The starting design is a 65-residue minibinder that lays its first strand along the edge of a sheet in the target, endoribonuclease YbeY from Desulfitobacterium hafniense. Every structure and change in binding described here is computed rather than measured.

Target sequence: MYLDINWEEDSIPENERGSLTGLLEQGIAKAVHLSAESEEAEVSLTLVDDARIHELNRDYRGVDRPTDVLSFALQEERSDEPDILDYEDHLLGDIIISVERARAQAIDYGHSFERELVYLAVHGTLHLLGYDHMEEADKEKMRRQEEAVMSQIGLLR

Starting binder: GPRETLRLTVYLYSGDSNPPVRAEITVPVENPFLEEIIRDFFEENHPMLMPYVEKALARFRRRRQ

Backbone hydrogen bonds pair binder residues T5 to G15 with the target stretch from V69 to S79. Alongside, the binder's second helix covers the target's Y60, F72 and L74. Salt bridges flank this nonpolar patch, joining binder R7 to target E77 and binder D16 to target R61 and R65. Each trial makes one swap in the incumbent, the best design so far.

## Trial 1: G15R

Introducing G15R into the binder leaves its predicted affinity about the same. The glycine, in the loop after the first strand, forms a backbone hydrogen bond with target V69. Arginine loses that bond but touches target V69 and H123 and forms a salt bridge with D68. Gain and loss may cancel, and glycine stays.

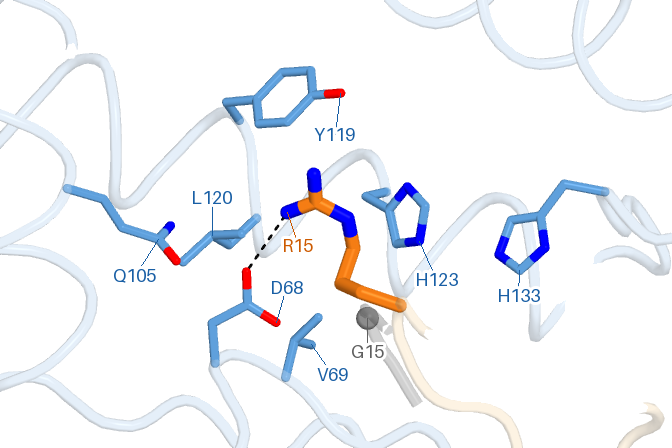
G15R beside target D68, V69 and H123, with the old side chain gray, the new one orange and target residues blue. In every panel, a dashed line is a polar contact in that particular model; only those that persist from model to model count as bonds in the text.

## Trial 2: S14V

The entry for S14V shows essentially no predicted change from the incumbent. At the end of the first strand, serine hydrogen-bonds to target R61 and T67, whereas valine rests against T67 and L70. Elsewhere, binder D16 loses its salt bridges and binder K55 gains one with target D94. The exchange appears even and is not kept.

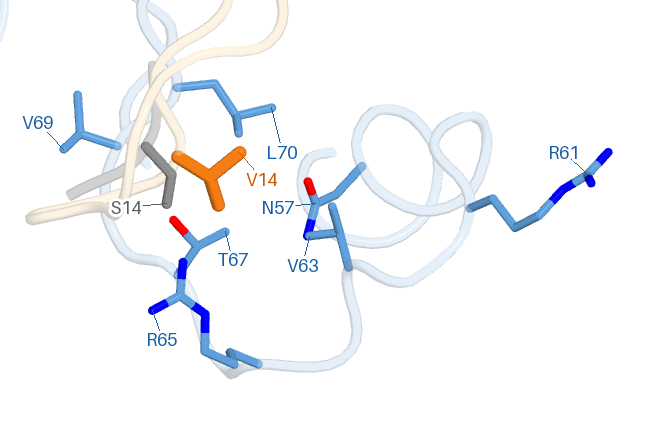
S14V among target R61, T67 and L70.

## Trial 3: N18T

Grafting N18T onto the incumbent leaves its modelled grip much as it was. The loop asparagine only grazes the target. Threonine hydrogen-bonds to target R61, but binder D16 loses its salt bridge to that arginine, so one polar partner may simply replace another. Asparagine remains.

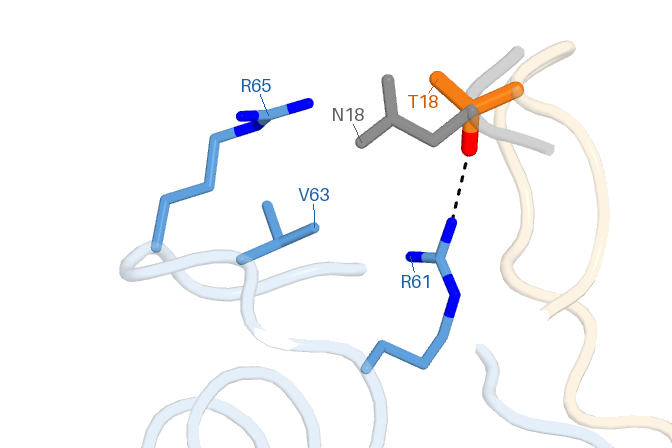
N18T near target R61, V63 and R65.

## Trial 4: E4R

Model output for E4R indicates practically unaltered binding. The glutamate, in the loop before the first strand, makes little contact. Arginine forms a salt bridge with target D80 but also approaches the positive R78. Repulsion plausibly offsets attraction, and the starting design remains the incumbent.

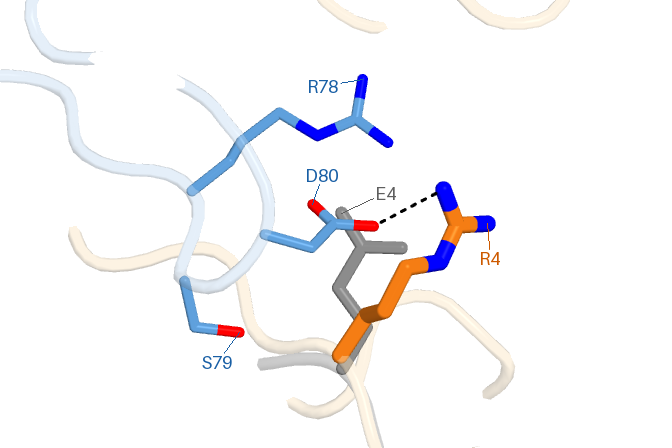
E4R beside target R78, S79 and D80.

## Trial 5: L8R

Introducing L8R sharply decreases predicted affinity. Leucine projects from the first strand onto target L74 and E76. The arginine variant cannot be placed reliably on the target, so its contacts are unknown. A charge is probably costly where a nonpolar side chain covered L74, and the swap is dropped.

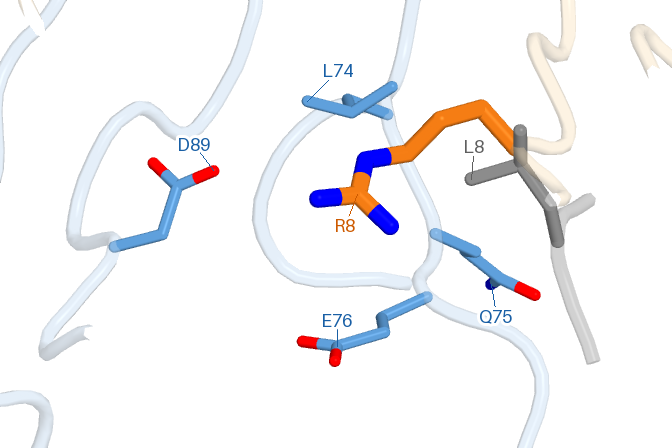
L8R with target L74, Q75, E76 and D89.

## Trial 6: Y52L

Y52L enters as a predicted improvement on the incumbent. From the second helix, tyrosine contacts target F72 and hydrogen-bonds to D94. Leucine gives up the hydrogen bond, keeps both neighbours and also meets target L74, L91 and G93. A broader fit to this largely nonpolar surface seems worth more than the polar bond. Y52L is carried forward.

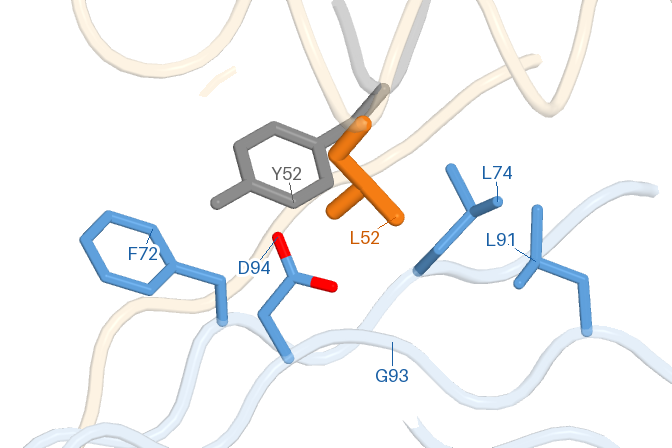
Y52L among target F72, L74, L91, G93 and D94.

## Trial 7: Y13H

Grafting Y13H onto the incumbent loosens its modelled grip. This first-strand tyrosine lies against target A73 and H127. Histidine preserves the backbone pairing with target S71 and adds a hydrogen bond to H127, but no longer reaches A73. The larger ring's coverage may matter more than the added bond, and tyrosine stays.

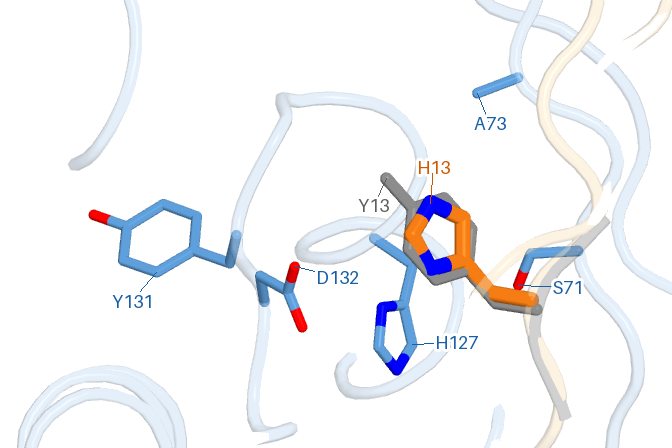
Y13H beside target S71, A73 and H127.

## Trial 8: H46Y

For H46Y, the model reports improved binding. Histidine, in the loop before the second helix, scarcely meets target Y60. Tyrosine settles against it, and nearby binder M48 gains contact with target F72. Fuller coverage of these aromatic residues is the likely benefit, and H46Y joins the incumbent.

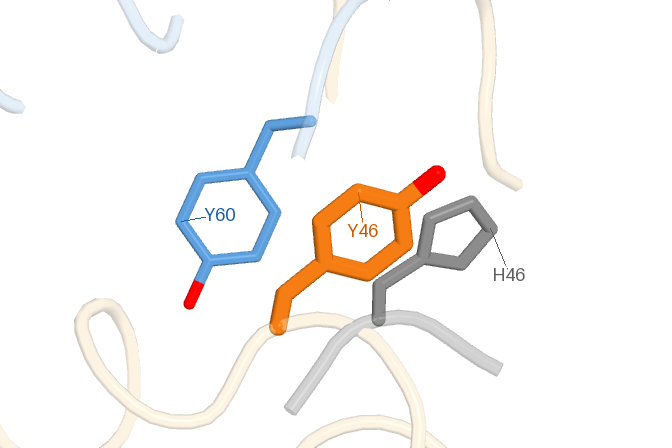
H46Y next to target Y60.

## Trial 9: Y11L

Introducing Y11L increases predicted affinity. Both side chains touch target Q75 from the first strand, and the backbone stays paired with target A73. Elsewhere, the backbone of binder P19 gains a hydrogen bond to target R61, while binder Y13 loses its packing against target S71. These contacts do not clearly explain the gain. Y11L is kept.

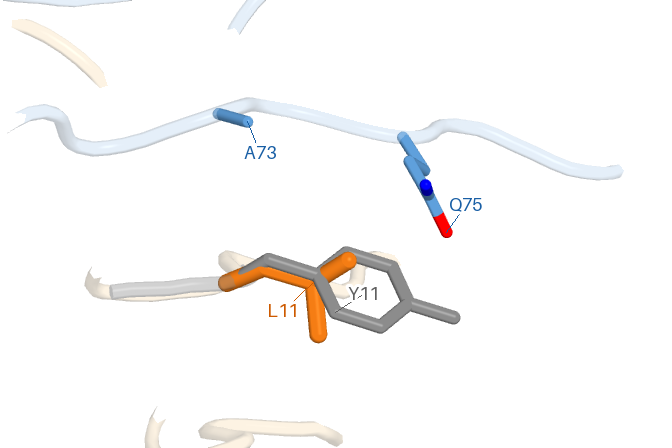
Y11L beside target A73 and Q75.

## Trial 10: N18S

The entry for N18S is about level with the incumbent in predicted binding. Like asparagine, serine only brushes target R61 and M134. Together with the threonine result, this suggests that the loop position is indifferent among small polar residues. The incumbent stands.

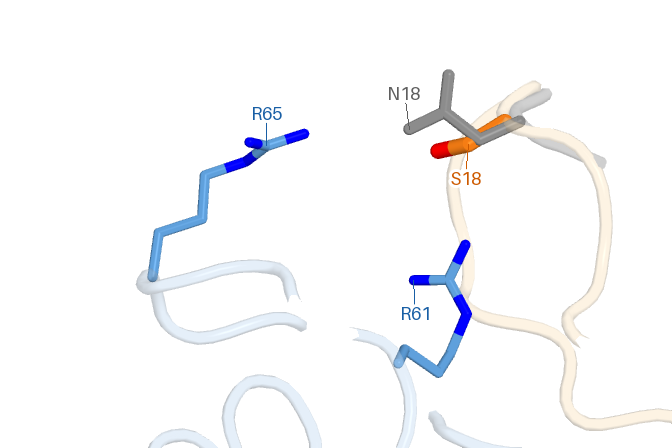
N18S near target R61 and R65.

## Trial 11: M48W

Grafting M48W onto the incumbent weakens its computed hold on the target. Methionine, early in the second helix, fits against target L56, Y60 and F72. Tryptophan keeps these, reaches target T46, R52 and I96, and hydrogen-bonds to D94. However, binder L12 and P19 lose their backbone hydrogen bonds to target R61, and binder L11 leaves target Q75. The bulky ring may gain its contacts at the expense of the strand and loop. Methionine is retained.

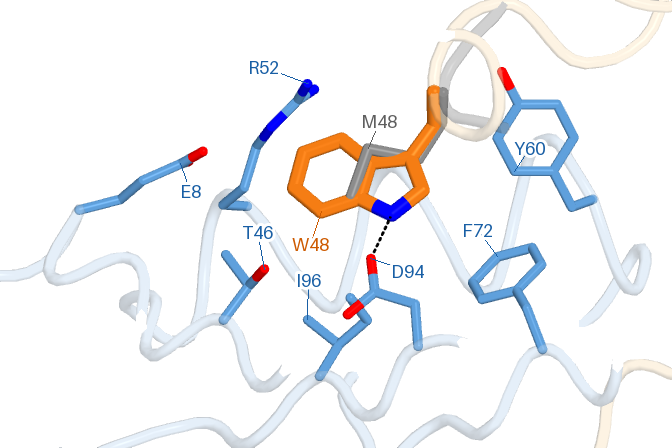
M48W among target T46, R52, Y60, F72, D94 and I96.

## Trial 12: L11F

Model output for L11F shows impaired binding. Phenylalanine keeps the strand's backbone bond to target A73 and its contact with Q75, so the contacts offer no explanation. Since leucine also outranks tyrosine here, the site seems to prefer a smaller aliphatic side chain to a ring. Leucine stays.

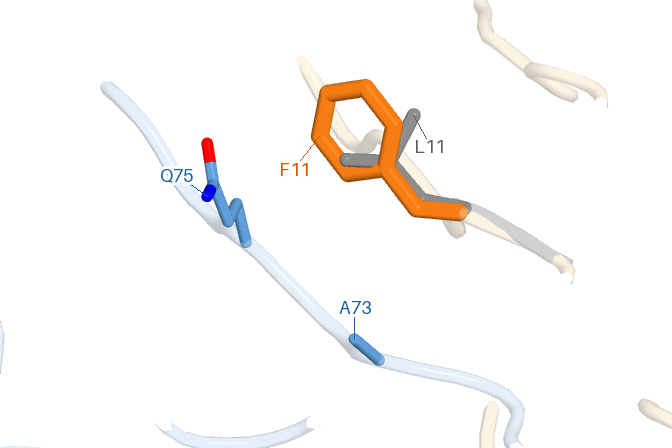
L11F beside target A73 and Q75.

## Trial 13: Y13E

Introducing Y13E greatly decreases predicted affinity. Like histidine, glutamate keeps the strand paired with target S71 and hydrogen-bonds to H127 while losing A73. Binder P19 also parts from target M134. Both replacements point to the value of tyrosine's broad ring, and trading the ring for a negative charge may explain the steeper fall. The swap is discarded.

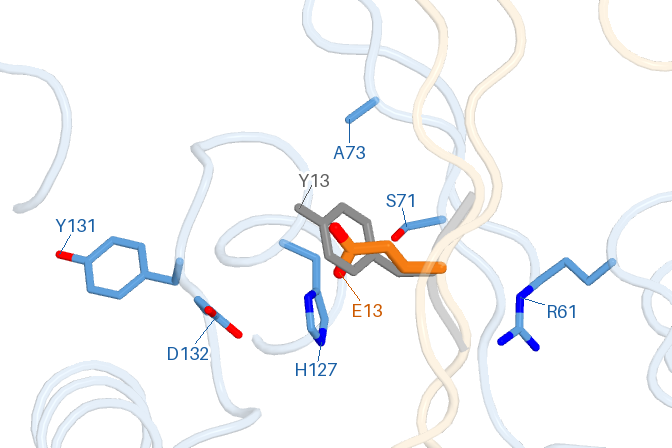
Y13E with target S71, A73, H127, Y131 and D132.

## Trial 14: P47L

P47L enters as a large predicted regression from the incumbent. Proline, at the start of the second helix, leans on target Y60, whereas leucine merely skims target D94. The binder shifts, gaining some contacts but losing those of its L11 with target Q75 and its Y13 with target A73, along with L12's backbone bond to target R61. Proline's rigidity may help set the docking geometry, and it is retained.

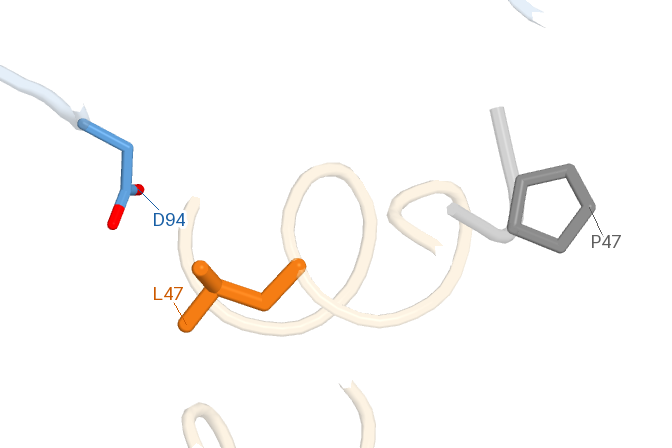
P47L near target D94, with the old binder laid onto the new pose.

## Trial 15: A56I

Grafting A56I onto the incumbent loosens its predicted grip. Alanine in the second helix sits against target L74. Isoleucine meets target L85 and L91 instead, and contacts rearrange near the binder's N terminus, where E4 loses a salt bridge to target R78 and R3 gains one to target E76. The branched side chain may be too large for alanine's place, and it is not adopted.

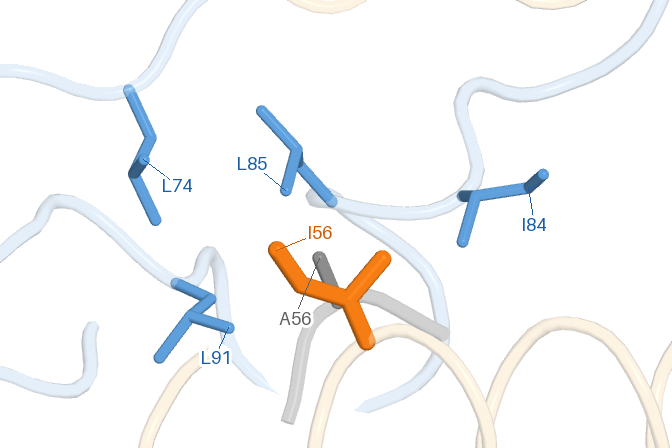
A56I among target L74, I84, L85 and L91.

## Trial 16: L12I

For L12I, the model predicts improved binding. Both isomers extend from the first strand to target Y60, R61 and F72 and keep a backbone hydrogen bond to R61. Binder Y13 loses contact with target A73, as does binder P47 with target Y60, so neither contact appears essential in itself. The contacts do not account for the gain, although isoleucine's preference for strands could contribute. L12I is carried forward.

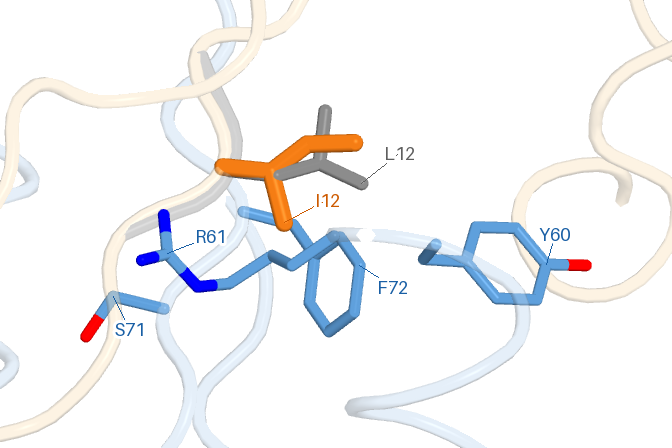
L12I among target Y60, R61, S71 and F72.

## Trial 17: Y46H

Introducing Y46H, which restores the original loop residue, decreases predicted affinity. This time histidine does lie against target Y60, as tyrosine does, and binder T5 gains a hydrogen bond to target S79. Contact with Y60 alone therefore seems insufficient, and tyrosine's larger, less polar ring probably makes the better partner. Tyrosine stays.

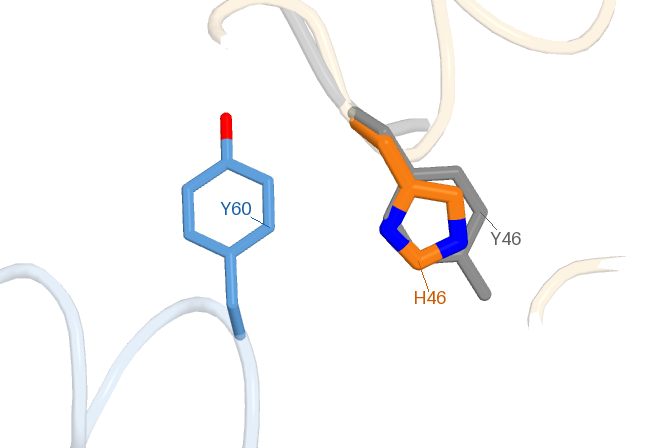
Y46H next to target Y60.

## What the predictions favor

The best design of the series carries Y11L+L12I+H46Y+Y52L and is predicted to bind far better than the start.

Final binder: GPRETLRLTVLIYSGDSNPPVRAEITVPVENPFLEEIIRDFFEENYPMLMPLVEKALARFRRRRQ

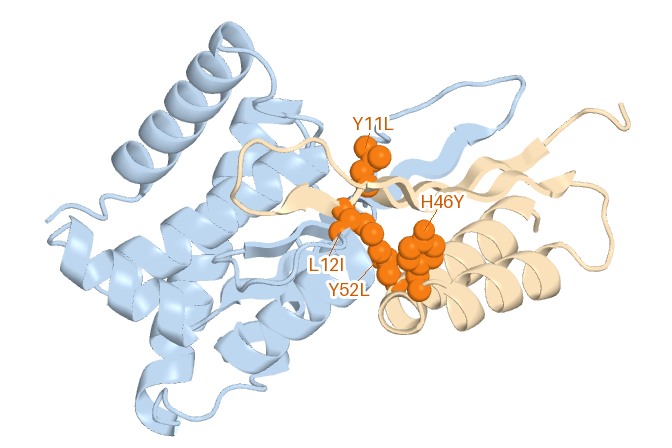
The final complex, with the target pale blue, the binder pale orange and the side chains that differ from the start as orange spheres.

The predictions favor a binder strand paired with the target's backbone between V69 and S79, with nonpolar side chains covering target Y60, F72, L74 and L91. On that strand, the preferred residues among those tried are leucine at 8 and 11, isoleucine at 12, and tyrosine at 13 against target H127. In and just before the second helix, they are tyrosine at 46 against target Y60, proline at 47, methionine at 48, leucine at 52 and a small alanine at 56.

The largest predicted losses come from placing a charge at binder position 8 or 13 and from replacing P47. Extra bulk at 48 or 56, an aromatic ring at 11 and histidine at 13 or 46 are also disfavored. Binder positions 4, 14, 15 and 18 tolerate the swaps tried without gaining from them. Across this series, the modelled target rewards well-fitted nonpolar side chains along the paired strand and helix more than added hydrogen bonds or salt bridges at the rim.